# Sequence changes in a nanobody designed against a Runella PqqD family protein

The target is a PqqD family protein from Runella, or possibly one domain of it. Its site combines a strand with a helical face bearing both hydrophobic and acidic side chains.

Target sequence: MDISPTQKFKLSSNQVSSSLDNETIILNHDAGVYYGLDEVGTLVWEQLQQNPATVEELTKVIVEEFDIDESTCENDIKALLKELMDEKLVEPVY

Starting nanobody (VHH): EVQLLESGGGLVQAGDSLRLSCAASGRTSDIYATGWFRQAPGKEREFVAAIRIRTGFTYYADSVKGRFTISRDNAKNTVYLQMNSLKPEDTAIYYCAAQLLSDDGSPVDESAYAYWGQGTQVTVSS

Modelled complex:
């Protein structure tokens, strides 16, 4: 399913997270699994902690902080959001 | 086709560390995630850790929380499992597995993985 340019995403309420040294650990209360995010994924996560955001908004934040090609960054963010949604850590806002 | 080769297993004492490697060859660009599973004698195979190759997003079983770290070196098509503070309960055959982009299912579920290595033995004595 393609992600609409106007689609916002938010963090699920069914998790807790802790960030240290530009990495994030996430615990899903319902799963016997915990998750980890690297430096780029952590910044994405932190942005979503503040407000729901679109892929475009997240991409702008990431490319300002990291020296990453914008097209590559956008595709990586889409992939990460899909994976986070599959684990019910992130939800689309309707 | 994808081929997976584990290495790094062995016999250690409780409290020791080991680092397992999983070298992938073949159509490695098709890999979505690489996971580690383990099977102790007489038990069902269980999930240990997984990493999404493109994004670096990682998954860990509760039983290894804070002790094991999965990482990747995409240039070498290799995934590592750093195992610290090993316990006798960690004794098992450790398998790496590859989930393809075309496969369905969560990286924590063994049914999502199409390709498996032959396993490497880890034995932790008390």
């Amino acid at each position: 399913m393609d992600i609409s340019p106007t689609q916002k995403f938010k963090l699920s309420s069914n998790q807790v997270s802790s960030s240290l040294d530009n990495e994030t650990i996430i615990l899903n209360h319902d799963a016997g699994v915990y998750y980890g995010l690297d430096e780029v994924g952590t910044l994405v996560w932190e942005q979503l902690q503040q407000n729901p955001a679109t892929v475009e908004e997240l991409t702008k934040v990431i490319v300002e902080e990291f020296d990453i090609d914008e097209s590559t960054c956008e595709n990586d963010i889409k992939a990460l959001l899909k994976e986070l949604m599959d684990e019910k850590l992130v939800e689309p806002v309707y | 086709e994808v081929q997976l080769l584990e290495s790094g297993g062995g016999l250690v004492q409780a409290g020791d560390s080991l680092r397992l490697s999983c070298a992938a060859s073949g159509r490695t660009s098709d890999i979505y995630a690489t996971g580690w599973f383990r099977q102790a004698p007489g038990k069902e195979r269980e999930f240990v850790a997984a990493i999404r190759i493109r994004t670096g997003f990682t998954y860990y079983a509760d039983s290894v929380k804070g002790r094991f770290t999965i990482s990747r070196d995409n240039a070498k098509n290799t995934v590592y499992l750093q195992m610290n503070s090993l316990k006798p309960e960690d004794t098992a055959i450790y398998y790496c597995a590859a989930q393809l982009l075309s496969d369905d299912g969560s990286p924590v579920d063994e049914s999502a993985y199409a390709y498996w290595g032959q396993g490497t033995q880890v034995t932790v004595s008390s």

Numbering is sequential along each chain and follows no antibody scheme. The target strand spans Gly32 to Leu37, and the helical face runs from Asn75 to Glu87. Initially, binder Thr58, Tyr60 and Asp62 form backbone hydrogen bonds with the strand, while CDR2 side chains reach the helix.

All structures and outcomes are computed rather than measured, with each change judged by how a model rates the predicted interface. Each step modifies the current lead, the best design so far.

## Step 1. p.Thr55Arg and p.Tyr59Val

Together, the CDR2 changes p.Thr55Arg and p.Tyr59Val score below the starting design and are dropped. Binder Thr55 rests against target Ala79 and Leu80 and hydrogen-bonds to Glu83, whereas arginine reaches target Val40 and Asp76 and pairs with Asp38. Valine keeps target Tyr35 but exchanges Glu87 for Val33. The new salt bridge may not repay the lost helix contacts.

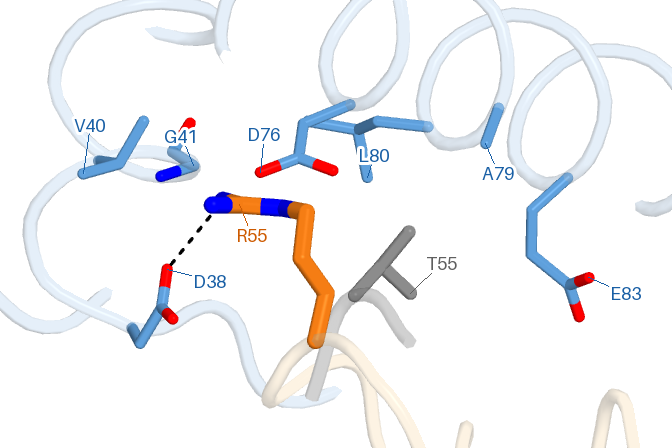
Binder p.Thr55Arg is shown with the old side chain gray, the new one orange, and target residues, including Asp38, Ala79 and Glu83, blue. Throughout, dashed lines are the polar contacts of just the one model drawn; the text follows the consensus of the predictions, so the two can differ.

## Step 2. p.Tyr59Arg

Alone, p.Tyr59Arg gives a far poorer predicted binder and is discarded. Arginine still touches target Tyr35 and Glu87 and adds a salt bridge to the latter. An aromatic ring may suit this surface better than a flexible, charged chain.

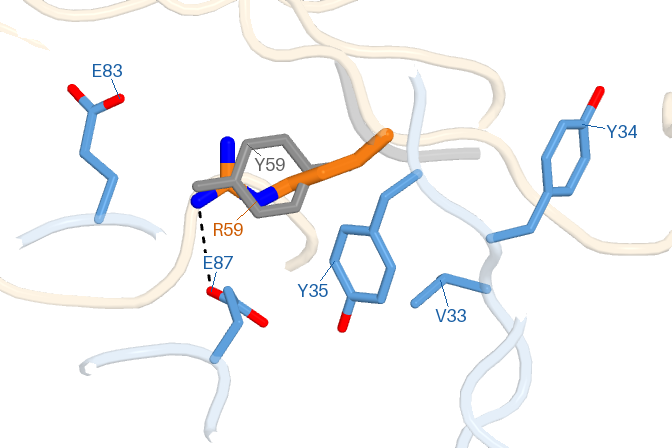
Binder p.Tyr59Arg appears with target Tyr35 and Glu87.

## Step 3. p.Arg54Gly and p.Thr55Ser

Combining p.Arg54Gly and p.Thr55Ser in CDR2 is expected to hurt greatly, so neither stays. The original pair contacts target Asn75, Asp76, Ala79, Leu80 and Glu83, but the variant cannot be placed reliably. Removing arginine's salt bridge to target Asp76 or threonine's methyl group could each contribute.

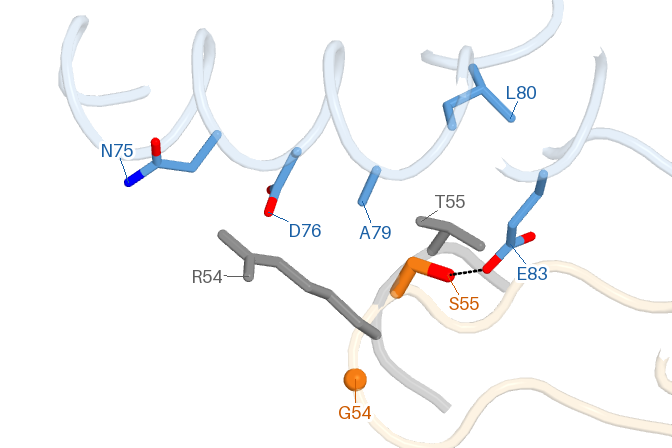
Binder p.Arg54Gly and p.Thr55Ser appear with target Asp76, Ala79 and Glu83.

## Step 4. p.Gly56Tyr

The CDR2 change p.Gly56Tyr scores far below the current lead and is rejected. Glycine only grazes target Gly36, and the variant's binding geometry is uncertain. A bulky ring may crowd the interface or disturb a turn that needs glycine.

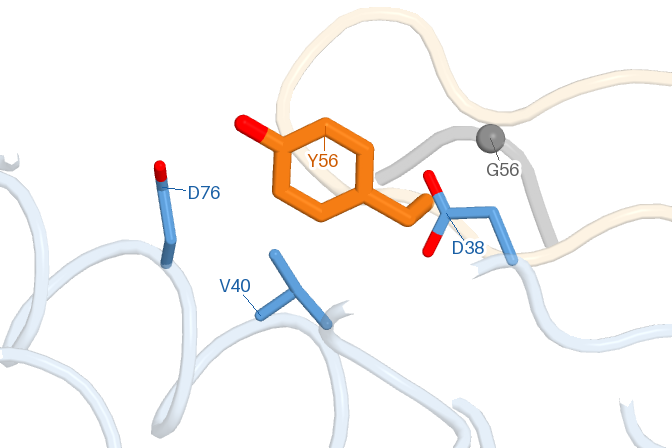
Binder p.Gly56Tyr appears with target Asp38, Val40 and Asp76.

## Step 5. p.Phe57Tyr

With p.Phe57Tyr in CDR2, the design is a much poorer predicted binder and is set aside. Phenylalanine lies between strand and helix, against target Tyr35, Leu37, Leu80, Glu83 and Leu84. Tyrosine yields no dependable model of the complex, perhaps because its hydroxyl is costly to bury in this largely hydrophobic patch.

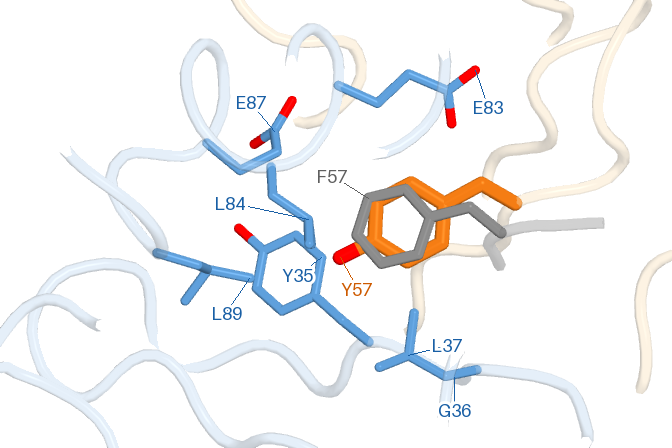
Binder p.Phe57Tyr appears with target Tyr35, Leu37 and Leu84.

## Step 6. p.Arg54Leu and p.Tyr59Phe

The pair p.Arg54Leu and p.Tyr59Phe scores far below the starting design, which remains the current lead. The new contacts are unresolved. Leucine cannot reproduce the salt bridge to target Asp76, while phenylalanine retains a ring for target Tyr35, so the lost charge is the likelier, though unproven, cause.

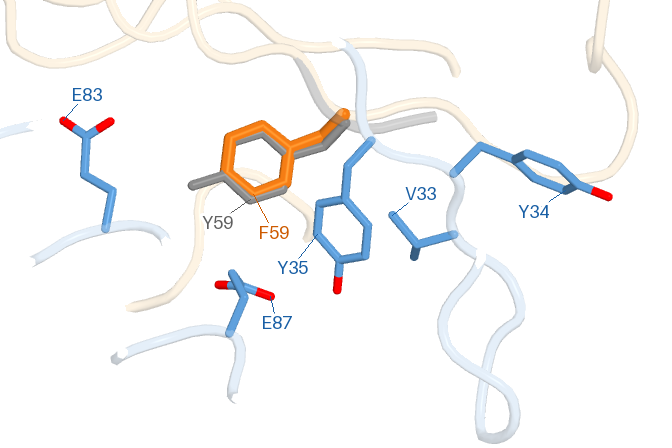
Binder p.Tyr59Phe appears with target Tyr35 and Glu87.

## Step 7. p.Tyr32Lys and p.Tyr59Phe

Pairing p.Tyr32Lys in CDR1 with p.Tyr59Phe gives a better predicted binder, which becomes the current lead. Binder Tyr32 brushes target Glu83, whereas lysine has no consistent partner. Phenylalanine preserves packing against target Tyr35 and Glu87, and binder Asp62 stops packing against target Gly32. These contacts do not explain the gain, and neither change can be credited alone.

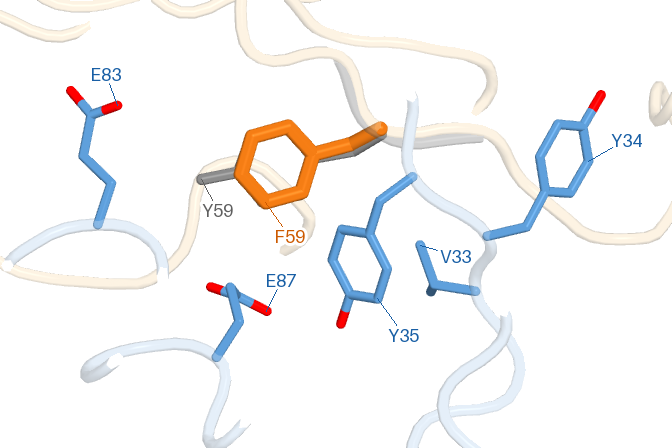
Binder p.Tyr59Phe is drawn beside target Val33, Tyr35 and Glu87.

## Step 8. p.Phe57Leu and p.Phe59Tyr

Together, p.Phe57Leu and the reversion p.Phe59Tyr are expected to help, and both are carried forward. Leucine keeps only target Glu83 and Leu84 from the ring's broader footprint. The restored tyrosine adds packing against target Val33 and a hydrogen bond to Glu87, which also gains a salt bridge from binder Arg52. A smaller hydrophobic residue may let its neighbors settle more favorably, although the two effects are not separated.

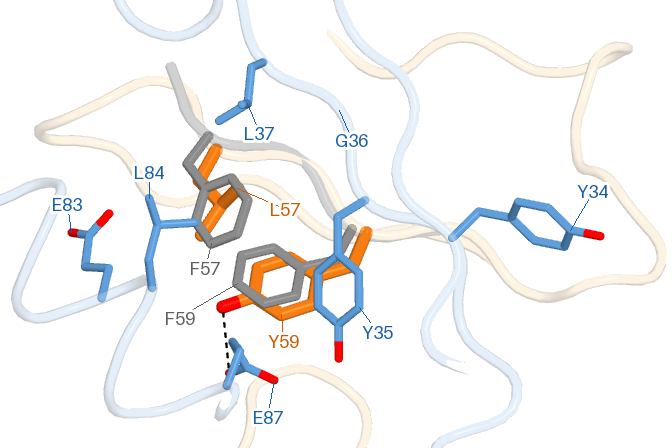
Binder p.Phe57Leu and p.Phe59Tyr appear with target Tyr35, Leu84 and Glu87.

## Step 9. p.Ser106Thr and p.Pro107His

In CDR3, p.Ser106Thr with p.Pro107His scores far below the current lead and is dropped. Both original residues skim target Glu87, and afterwards only histidine does. Binder Arg52 gains a salt bridge to target Glu83, while binder Tyr59 loses target Val33. Such modest shifts hardly explain the result, so proline may be supporting the loop's shape.

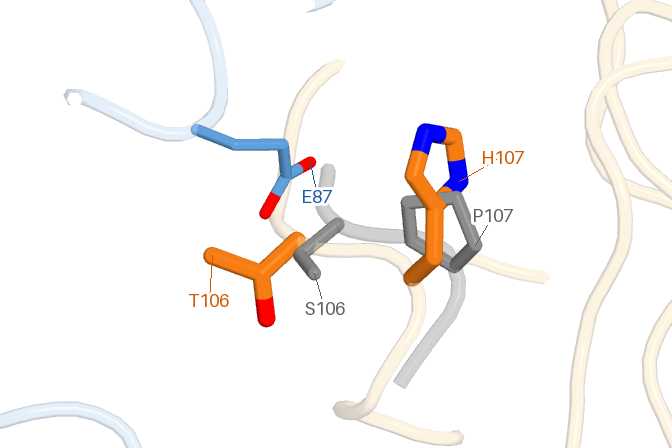
Binder p.Ser106Thr and p.Pro107His appear with target Glu87.

## Step 10. p.Asp109Leu

The CDR3 change p.Asp109Leu scores about level with the current lead and is not adopted. Neither side chain holds a lasting contact with the target, which probably explains why losing the charge matters little.

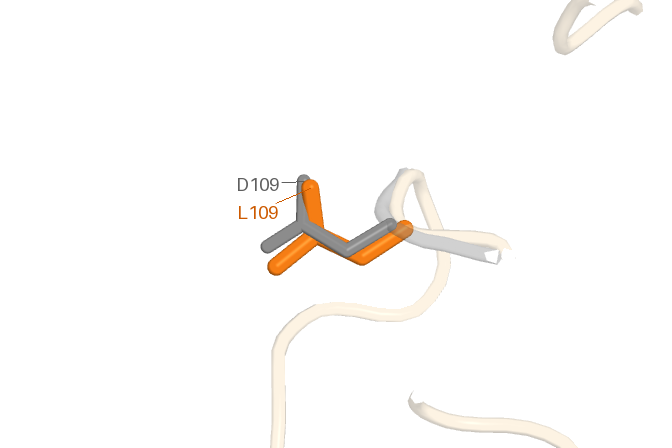
Binder p.Asp109Leu appears with no target residue near enough to draw.

## Step 11. p.Arg52Ser

Introducing p.Arg52Ser in CDR2 gives a design that scores above the current lead and replaces it. Arginine's salt bridges to target Asp86 and Glu87 give way to a serine hydrogen bond with target Glu83. Binder Ser106 replaces Tyr59 as a hydrogen-bond partner of target Glu87, and binder Leu57 shifts from target Glu83 to Leu37. Making room here may be worth more than pairing exposed charges.

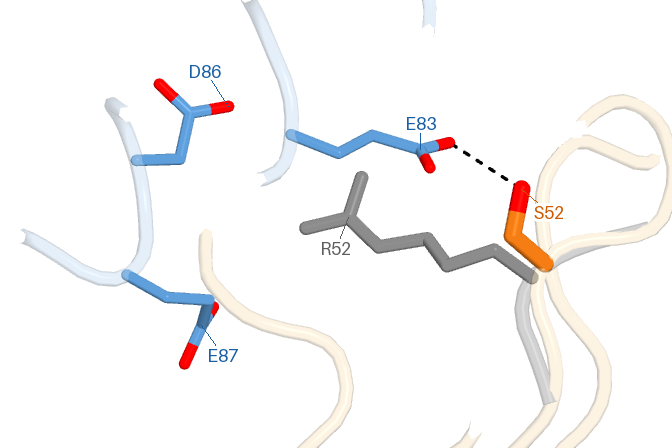
Binder p.Arg52Ser appears with target Glu83, Asp86 and Glu87.

## Step 12. p.Thr58Ser

In CDR2, p.Thr58Ser is expected to make little difference, and threonine stays. Both residues hydrogen-bond to the backbone of target Gly36 through their own backbone and hydroxyl, suggesting that the methyl group is dispensable. Nearby, binder Leu57 trades target Leu37 for Tyr35 and Glu83.

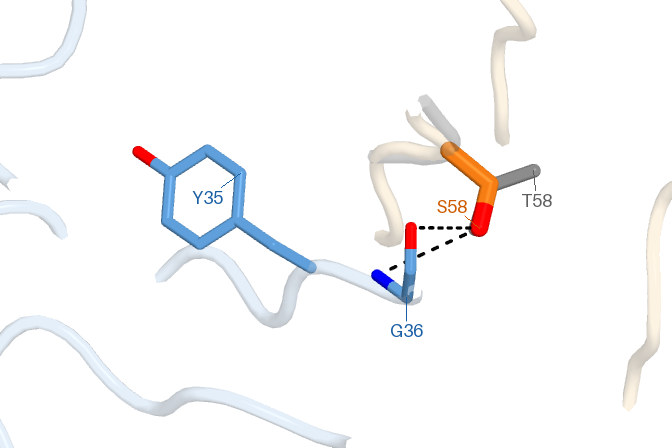
Binder p.Thr58Ser appears with target Tyr35 and Gly36.

## Step 13. p.Tyr59Arg

On this background, p.Tyr59Arg makes a poorer predicted binder and is rejected. Contact with target Tyr35 persists, but a salt bridge replaces the packing against target Glu87. As in step 2, charge pairing seems an inadequate substitute for the ring.

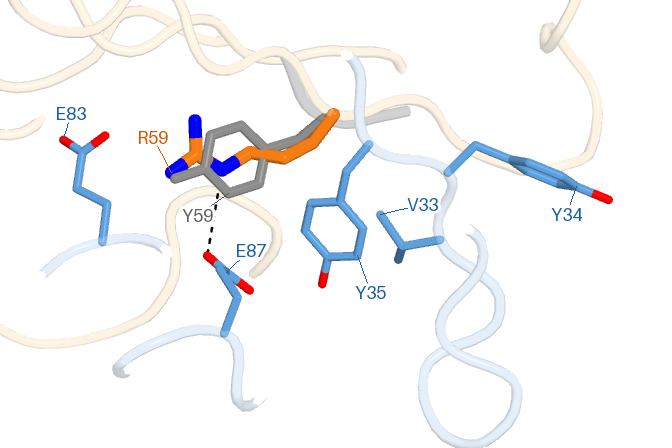
Binder p.Tyr59Arg is drawn beside target Tyr35, Glu83 and Glu87.

## Step 14. p.Ser52Ala

With p.Ser52Ala, the design scores roughly the same, so serine is retained. Alanine loses the hydrogen bond to target Glu83 and scarcely reaches it. The gain in step 11 therefore probably owes more to removing arginine than to adding a hydroxyl.

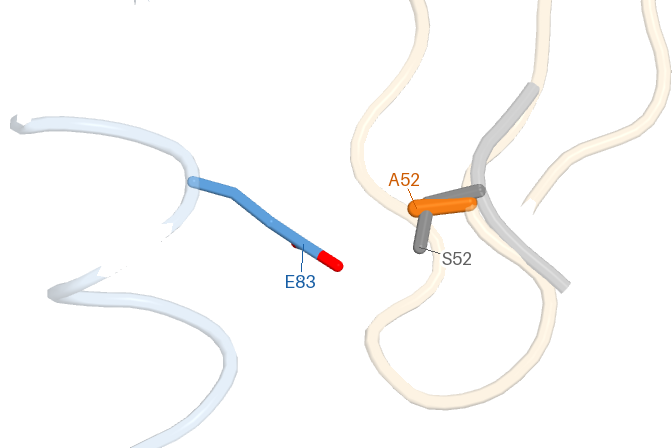
Binder p.Ser52Ala appears with target Glu83.

## Step 15. p.Arg54Lys and p.Leu57Val

Jointly, p.Arg54Lys and p.Leu57Val are expected to be about neutral and are not kept. Lysine preserves the salt bridge to target Asp76 while touching Ala79 instead of Asn75. Valine keeps target Leu37 and swaps Leu84 for Glu83. Binder Tyr59 and Asp62 gain hydrogen bonds to target Glu83 and Tyr34, respectively. Conserving charge and hydrophobic character may be enough here.

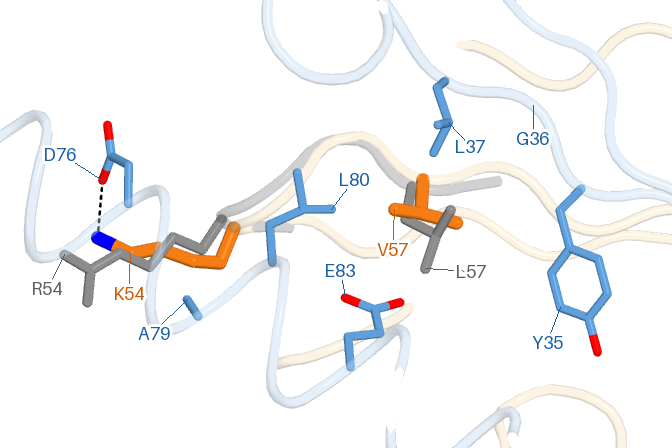
Binder p.Arg54Lys and p.Leu57Val appear with target Leu37, Asp76 and Glu83.

## Step 16. p.Ser52His and p.Pro107His

The combination of p.Ser52His and p.Pro107His scores far below the current lead and is discarded. Both histidines and binder Tyr59 hydrogen-bond to target Glu83, but binder Thr55 loses its hold on that residue, and binder Ser106 loses its bond to target Glu87. Crowding or an altered CDR3 shape may outweigh the new bonds.

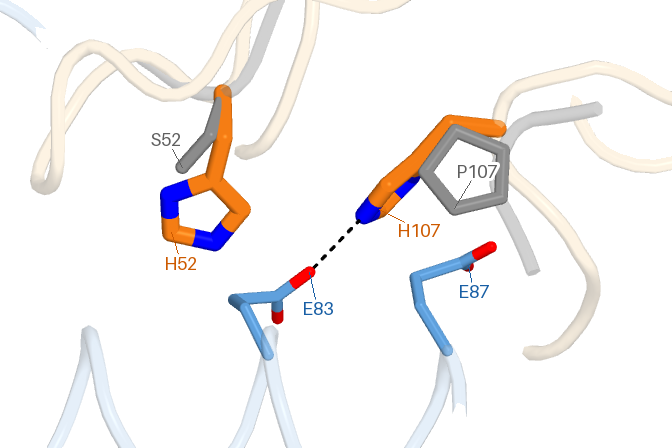
Binder p.Ser52His and p.Pro107His appear with target Glu83 and Glu87.

## Final design and what the target favors

The best design comes from step 11 and carries p.Tyr32Lys, p.Arg52Ser and p.Phe57Leu. It scores far above the start, with a confidently predicted interface.

Final sequence: EVQLLESGGGLVQAGDSLRLSCAASGRTSDIKATGWFRQAPGKEREFVAAISIRTGLTYYADSVKGRFTISRDNAKNTVYLQMNSLKPEDTAIYYCAAQLLSDDGSPVDESAYAYWGQGTQVTVSS

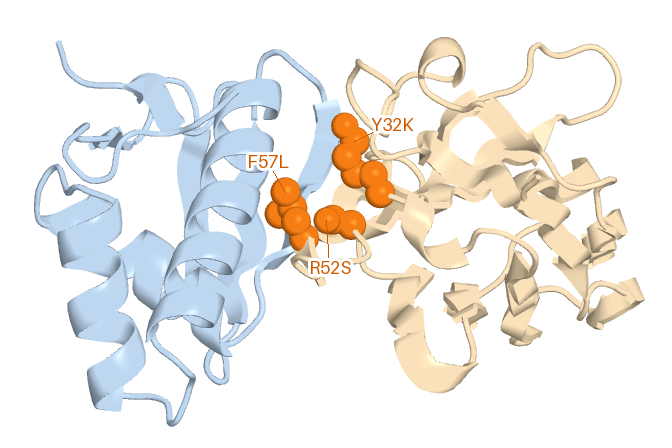
The final complex shows the target in pale blue and the binder in pale orange, with side chains that differ from the start as orange spheres.

The predictions favor an interface carried by CDR2 and the adjoining framework. Binder Thr58 and Tyr60 pair with the backbone of target Gly36 and Tyr34, while binder Thr55 meets the helix. On the binder, they favor a small residue at 52, a positive charge at 54 facing target Asp76, an aliphatic side chain at 57 near target Leu37 and Leu84, and an aromatic ring at 59 against target Tyr35.

They disfavor tyrosine at binder positions 56 and 57 and arginine at 59. Replacing binder Thr55 or Pro107, or removing the charge at 54, also looks risky, although that evidence comes only from paired changes. Despite the acidic helix, the models appear to reward fit more than additional salt bridges.